# Side-chain replacements in a minibinder against RNA 3'-terminal-phosphate cyclase

The target is RNA 3'-terminal-phosphate cyclase (ATP) from Pseudomonas.

Target sequence: MGQDLILIDGTEGGGQVLRTALSLSMITGQAFRMTGIRGKRSRPGLLRQHLTAVRAAAEICGAKVLGAELNSTAIGFRPGAVKAGEYSFAIGTAGSTILVRRFRPIA

Starting minibinder: MTDEEELDLLFRLFGGLTVFLIGFALDTDDEEVKEILKKFAKIVGKVVEKGTPKEQVKVYKENKETMKEGLKILKKQDPELYKIFKAYHDELLN

Predicted structure:
């Protein structure tokens, strides 16, 4: 589980492609790398809302993440072993759009 | 299947669905999805309060109707991803 890396070209899609990739990765355990993120948009790469979703996913499943920074056009995401305590903390802070911005940076 | 294995799969199902809903709510500012996320947060609180995997699994099973609310959003927004999540849901929660 999670040994192979799936390559995804994000050029044609918007934030929905990233959302789908994150959710699929978390349920299957399959790692992915996405490049060309939002490549056809006037402001390519990760916007703050996209970065928030990536960081929430990483916190929930203990993922190793590469390239998760504002304006990045590429990320790597490898879900890890899920720790019940870390999962519940992330969900509690992400229970509303307002609370998502209050993620604690230190566990 | 052991309680630990069952808990891991339920955690992945619930967690993956949660991340989809978070991303969707952030993109669309959808009030219905925000309310579903508040319900999801309450479930997580109950799970964290339990001391064993068996008890934690029970909390997820007792709250499957709320999980179905999230699945309805997924079905509408990403039918192909929904098929995958539904297969996991049906195996774990009937």
């Amino acid at each position: 589980m999670g040994q192979d890396l799936i390559l995804i070209d994000g050029t044609e899609g918007g934030g929905q492609v990233l959302r789908t990739a994150l959710s699929l990765s978390m349920i299957t355990g399959q790692a992915f790398r996405m490049t060309g993120i939002r490549g056809k948009r006037s402001r390519p790469g990760l916007l703050r809302q996209h970065l928030t979703a990536v960081r929430a996913a990483a916190e929930i499943c203990g993922a190793k993440v590469l390239g998760a920074e504002l304006n990045s056009t590429a990320i790597g995401f490898r879900p890890g072993a899920v720790k019940a305590g870390e999962y519940s903390f992330a969900i509690g802070t992400a229970g509303s759009t307002i609370l998502v911005r209050r993620f604690r940076p230190i566990a | 299947m052991t309680d630990e294995e069952e808990l891991d799969l339920l955690f992945r199902l619930f967690g993956g669905l949660t991340v989809f809903l978070i991303g969707f709510a952030l993109d669309t500012d959808d009030e219905e999805v925000k309310e579903i996320l508040k319900k999801f947060a309450k479930i997580v609180g109950k799970v964290v309060e339990k001391g064993t995997p068996k008890e934690q699994v029970k909390v997820y099973k007792e709250n499957k109707e709320t999980m179905k609310e999230g699945l309805k959003i997924l079905k509408k927004q990403d039918p192909e991803l929904y098929k995958i999540f539904k297969a996991y849901h049906d195996e774990l929660l009937n």

Every gain, loss or lack of change described here is a computed estimate, as is every structure, and none has been measured.

## Helices 1 and 4 around target Arg19 and Ser23

The first trial combines Asp27Arg in binder helix 1 with Leu37Asp in helix 2. Asp27 forms a salt bridge with target Arg19, while Leu37 has no stable contact with the target. The variant is expected to be a much weaker binder than the start, which remains the working design. It cannot be placed reliably on the target. Repulsion between the two arginines is a likely cause, although the new charge in helix 2 may also contribute.

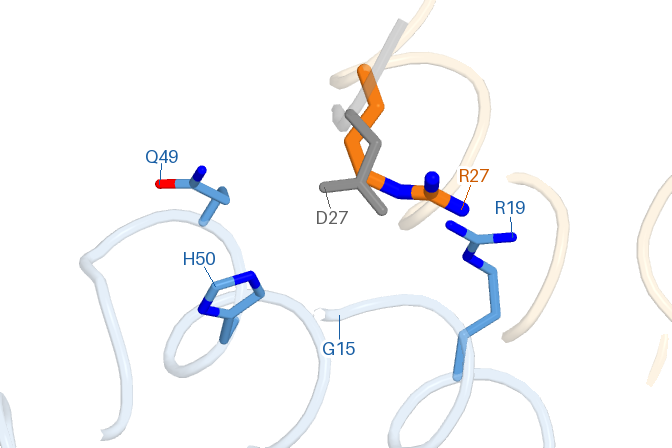
Asp27Arg, with the variant overlaid on the earlier pose, showing the old side chain in gray, the new one in orange and target Gly15, Arg19, Gln49 and His50 in blue. Here and below, any dashes link polar atoms that lie close in one sampled model; some don't hold up in repeat predictions, and the text doesn't count them.

Phe85Tyr adds a hydroxyl to a helix 4 ring that rests against target Ser23 and Ile27. Predicted binding is about the same, and the replacement is not kept. The tyrosine retains these contacts and hydrogen bonds to the Ser23 backbone. Elsewhere, binder Val48 reaches target Arg102 and Phe103, while binder Val19 leaves target Leu22. The new bond may only repay the cost of taking the hydroxyl out of water.

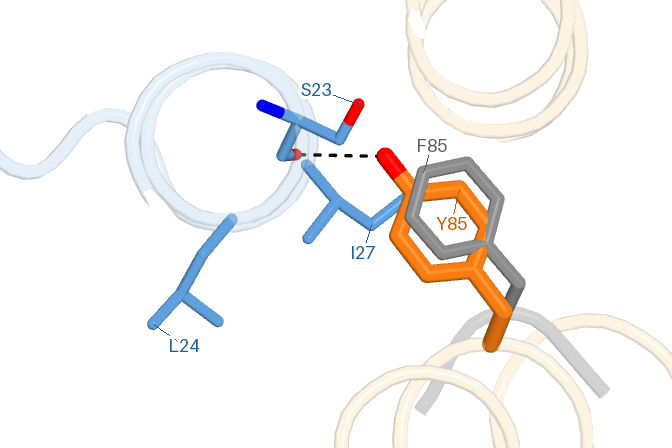
Phe85Tyr beside target Ser23, Leu24 and Ile27.

In helix 1, Phe20Ile replaces a residue that lies against target Arg19 and hydrogen bonds through its backbone to target Ser23. A weaker binder is expected, and no dependable bound arrangement emerges. A flat ring probably suits the long arginine side chain better than a shorter, branched group does.

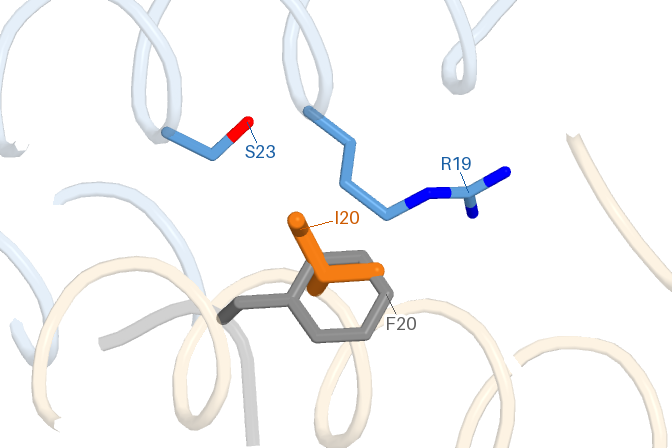
Phe20Ile with target Arg19 and Ser23.

Asp27Phe exchanges the binder's salt-bridge partner for target Arg19 for an uncharged ring. This variant is expected to be a much weaker binder, and its position on the target is uncertain. Because the replacement is made alone, it suggests that giving up the acidic side chain is costly even when no repelling charge is added.

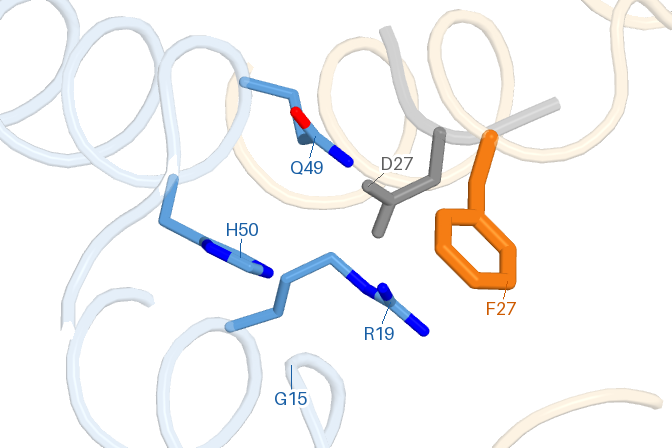
Asp27Phe near target Gly15, Arg19, Gln49 and His50.

## Helix 2 and the target strands

Ala41Asn puts an amide in binder helix 2, where the alanine makes no consistent contact with the target. The result is expected to be a much stronger binder and becomes the working design. Asn41 touches target Ile91 and hydrogen bonds to its backbone. The binder also shifts, bringing its Leu7 to target Ala84 and its Ile22 to target Ala56 and Ile98, while its Phe11 leaves target Val82. The amide plausibly anchors helix 2 to a strand backbone, which a methyl group cannot do.

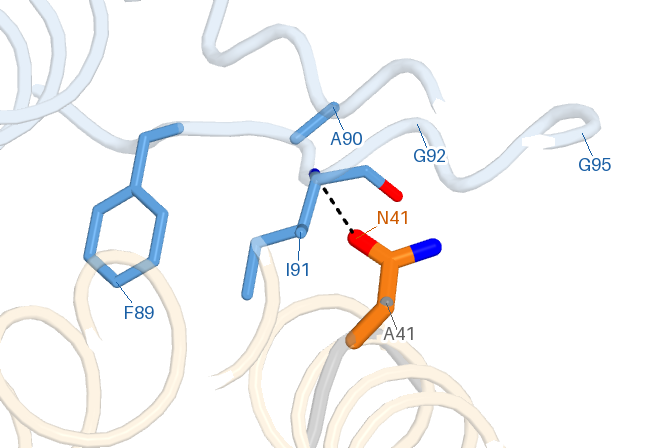
Ala41Asn alongside target Phe89, Ala90, Ile91, Gly92 and Gly95.

Further along the helix, Val48Leu lengthens a side chain that now meets target Phe103 and Pro105. The prediction is a much weaker binder than the working design. Leu48 lies against target Gly85 and Glu86 instead, and the binder moves, losing contacts with target Ala84 and Ala56. The leucine may be too long for the space that valine occupies.

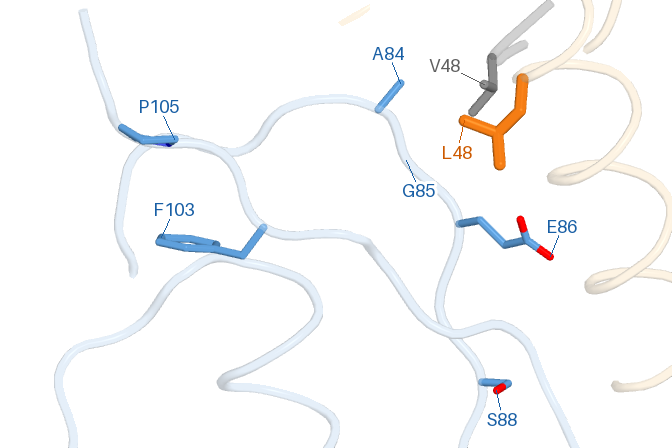
Val48Leu among target Gly85, Glu86, Phe103 and Pro105.

## The surface formed by the target helices

Phe85Glu places a carboxylate where the helix 4 ring covers target Ser23 and Ile27. This is expected to make a much weaker binder, and the complex has no well-defined structure. Since tyrosine is tolerated here, the likely problem is the loss of the ring together with a charge next to nonpolar Ile27.

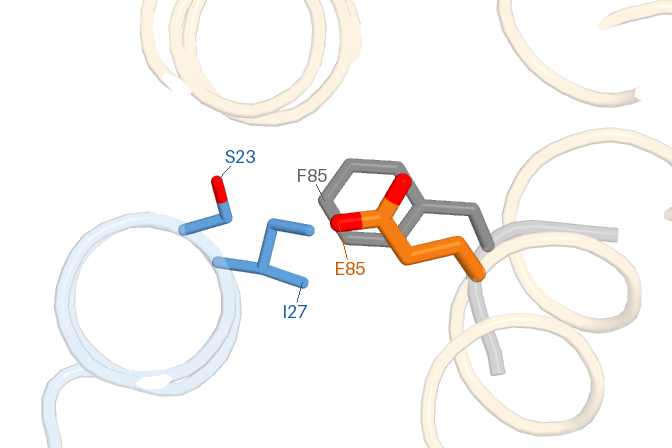
Phe85Glu facing target Ser23 and Ile27.

Gly15Trp introduces the largest side chain at a helix 1 position that only grazes target Met26 and Ile60. A much weaker binder is expected. The tryptophan contacts target Ile60, Tyr87 and Phe89, but binder Phe20 loses its backbone hydrogen bond to target Ser23, and binder Leu7 and Ile22 part from target Ala84 and Ala56. The indole seems to act as a wedge, gaining local contact at the expense of the rest of the helix.

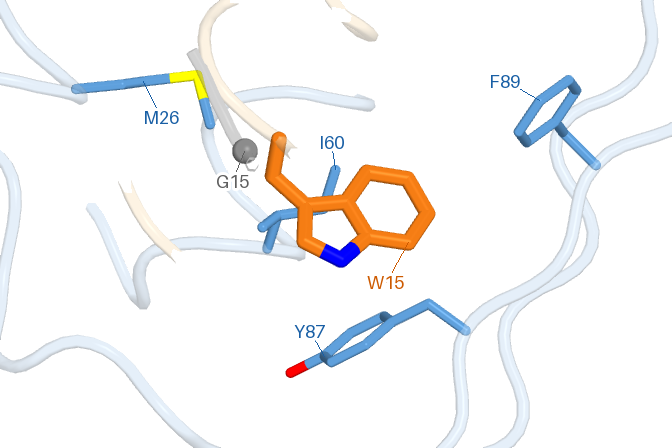
Gly15Trp with target Met26, Ile60, Tyr87 and Phe89.

The next trial pairs Phe20Tyr with Lys42Glu. In the working design, Phe20 offers only its backbone hydrogen bond to target Ser23, and Lys42 in helix 2 has no regular target partner. The pair is expected to give a stronger binder, and both replacements are carried forward. Tyr20 keeps the bond and lies against target Arg19 and Ser23, while binder Asp8 gains a hydrogen bond to the backbone of target Ala84. Glu42 also lacks a lasting contact, so tyrosine is the more obvious explanation, but the two effects are not separated.

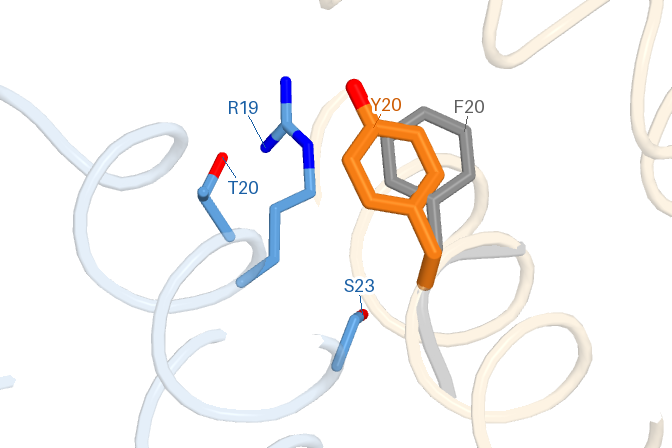
Phe20Tyr beside target Arg19, Thr20 and Ser23.

## The start of helix 1 and the target Val82 loop

Phe11Leu removes a binder ring that sits among target Val82, Ala84, Tyr87 and Phe89. The variant is expected to be a weaker binder. Leu11 touches target Val82 and Phe103 in a shifted pose, where binder Leu7 and Asp8 lose their hold on target Ala84 and binder Phe14 leaves target Phe89. The broad ring probably helps to seat this end of the helix.

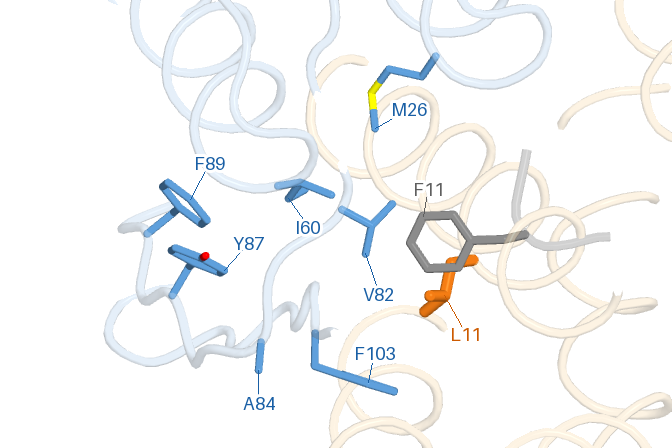
Phe11Leu among target Val82, Ala84, Tyr87, Phe89 and Phe103.

At the neighboring position, Arg12Leu shortens and neutralizes a side chain that contacts target Ile27 and Val82. Here the prediction is also a weaker binder. Leu12 keeps only Val82, and contacts rearrange elsewhere, with binder Phe11 gaining target Ile60 and binder Ile22 losing target Ala56. Arginine may be useful for its reach, since its long stem can span separate nonpolar residues.

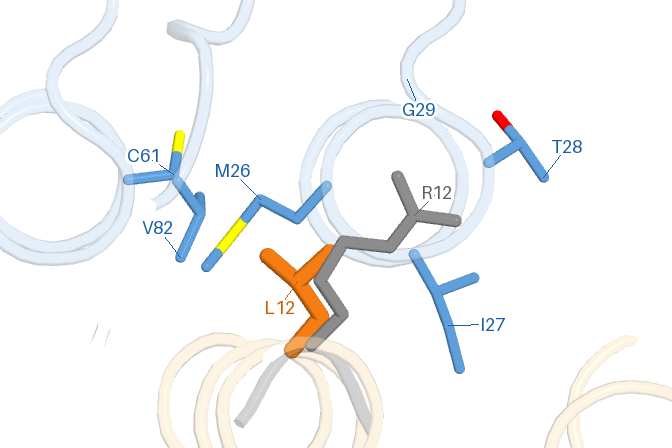
Arg12Leu near target Met26, Ile27, Cys61 and Val82.

## Along helix 1 and its flanking helices

Tyr20Ile and Phe24Asp together remove two binder rings that lean on target Arg19, with Tyr20 also contacting target Ser23. The combination is expected to be a much weaker binder. Ile20 still touches both residues but lacks the backbone hydrogen bond to Ser23, and Asp24 hardly reaches Arg19. An acid near an arginine thus does not guarantee a salt bridge. Lost aromatic packing is a likely cause, though the share of each replacement is unknown.

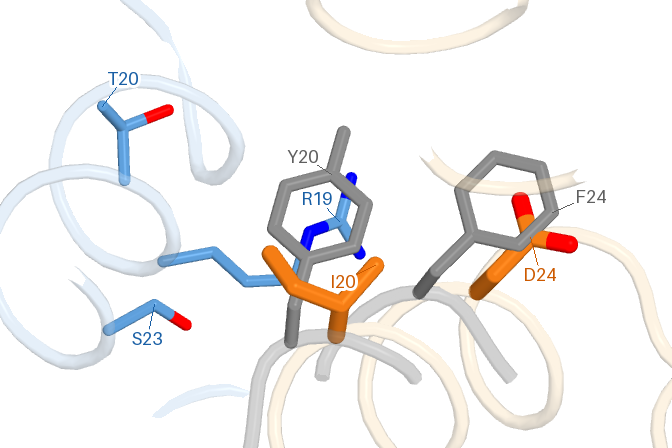
Tyr20Ile and Phe24Asp with target Arg19, Thr20 and Ser23.

Tyr20Phe takes the hydroxyl off the same ring, and the accompanying Val44Gly removes a helix 2 side chain that touches target Phe89. A weaker binder is expected. Phe20 retains target Arg19 and the backbone bond but no longer packs against Ser23, while Gly44 makes no persistent contact. The binder shifts, and its Leu7 and Asp8 lose contacts with target Ala84. Either replacement could be responsible, and glycine may also destabilize the helix.

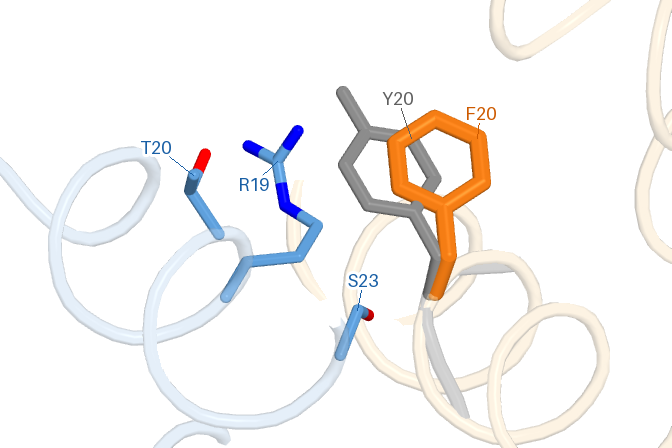
Tyr20Phe next to target Arg19, Thr20 and Ser23.

Leu13Phe and Leu26Ala alter two separate parts of helix 1. Leu13 touches target Ile27, and Leu26 lies among target Thr52, Ala53, Thr97 and Ile98. The variant is expected to be about as strong a binder as the working design, which is retained. Phe13 stays on Ile27, whereas Ala26 reaches only target Gln49 and Thr52. The replacements could each be neutral, or their effects could cancel.

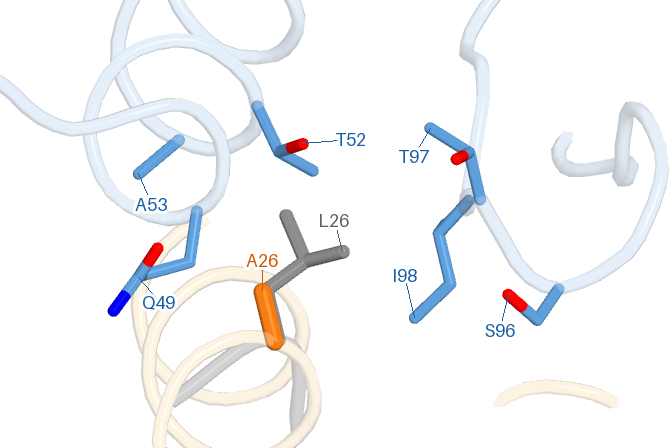
Leu26Ala among target Gln49, Thr52, Ala53, Thr97 and Ile98.

Thr18Leu puts a larger, nonpolar side chain where the binder's threonine meets target Ile60 and Ile91. Expected binding is essentially unchanged, and threonine stays. Leu18 contacts only Ile60, and the pose shifts so that binder Phe11 gains Ile60 while contacts with target Ala84 are lost. The extra hydrophobic surface may simply offset those losses.

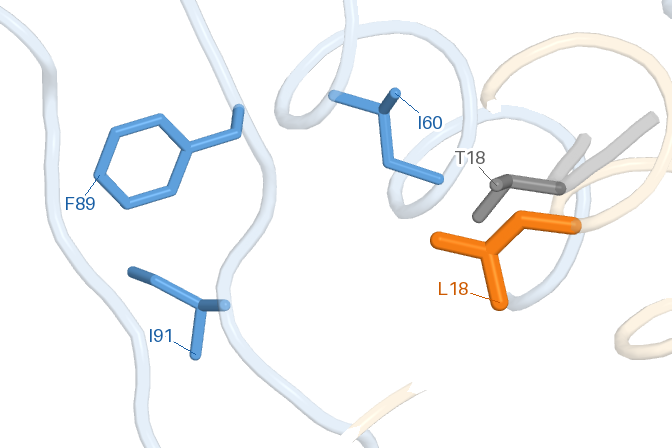
Thr18Leu with target Ile60, Phe89 and Ile91.

Arg12Tyr is tried together with Phe85His. Binder Arg12 spans target Ile27 and Val82, and binder Phe85 covers target Ser23 and Ile27. The outcome is expected to be a much weaker binder. Tyr12 touches target Cys61 and Val82 and hydrogen bonds to the target backbone at Gly80 and Val82, while His85 bonds to Ser23 and still touches Ile27. However, the binder moves, separating its Leu13 from target Ile27 and its Phe14 from target Phe89. The new hydrogen bonds apparently do not compensate for the disturbed packing, and neither replacement can be singled out.

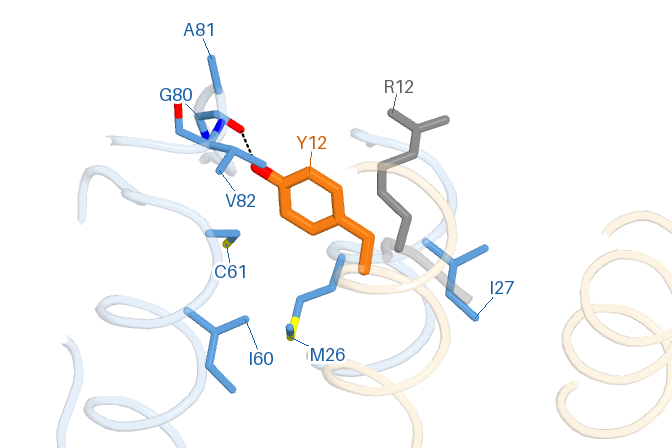
Arg12Tyr near target Ile27, Cys61, Gly80 and Val82.

Leu13Phe is then made alone, enlarging the binder side chain that rests on target Ile27. It is expected to give a stronger binder and is kept. Phe13 has the same partner, and binder Val19 gains contact with target Ser23. The ring may cover Ile27 more fully, although the contacts explain little. The result also implies that Leu26Ala cancels this benefit in the earlier pair.

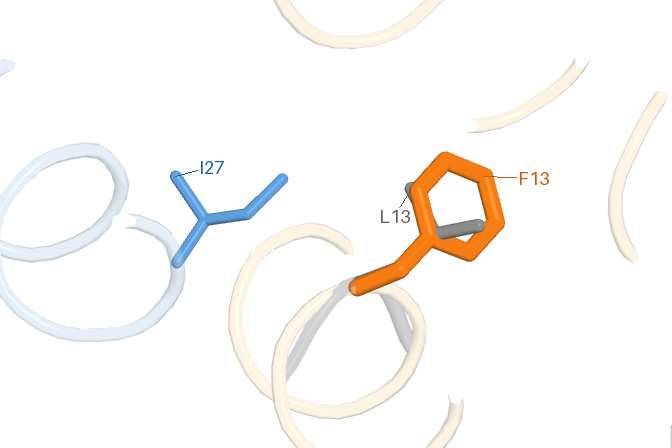
Leu13Phe against target Ile27.

## The whole interface

The best design carries Leu13Phe, Phe20Tyr, Ala41Asn and Lys42Glu. It has a confidently modelled interface and is expected to be a much stronger binder than the start.

Final sequence: MTDEEELDLLFRFFGGLTVYLIGFALDTDDEEVKEILKKFNEIVGKVVEKGTPKEQVKVYKENKETMKEGLKILKKQDPELYKIFKAYHDELLN

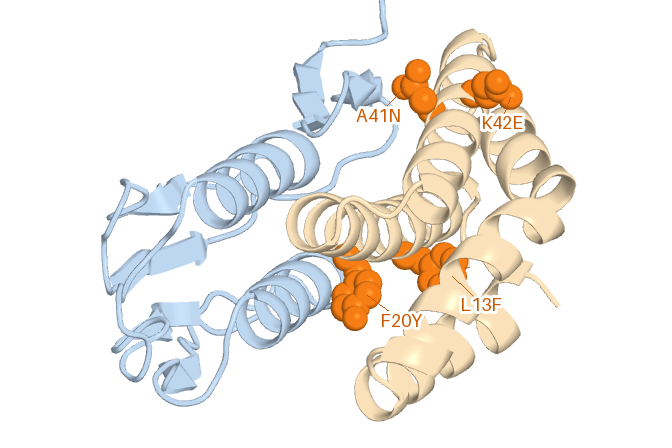
The final complex, with the target in pale blue, the binder in pale orange and the side chains that differ from the start as orange spheres.

The predictions favor a largely nonpolar interface with well-placed polar anchors. These are an acid at binder position 27 for target Arg19 and an asparagine at position 41 for the backbone of target Ile91. They also favor aromatic rings at binder position 11, near target Val82 and Phe89, at positions 13 and 85, against target Ile27, and at position 20, against target Arg19. Support for tyrosine over phenylalanine at 20, and for keeping binder Phe24 and Val44, comes only from paired replacements.

Size matters elsewhere on the binder, where the predictions prefer a long arginine at 12, leucine at 26, a compact valine at 48 and glycine at 15, while position 18 accepts threonine or leucine. They disfavor removing the acid at 27, adding a charge at 85, and introducing bulk or new hydrogen bonds at the cost of packing along the rest of helix 1.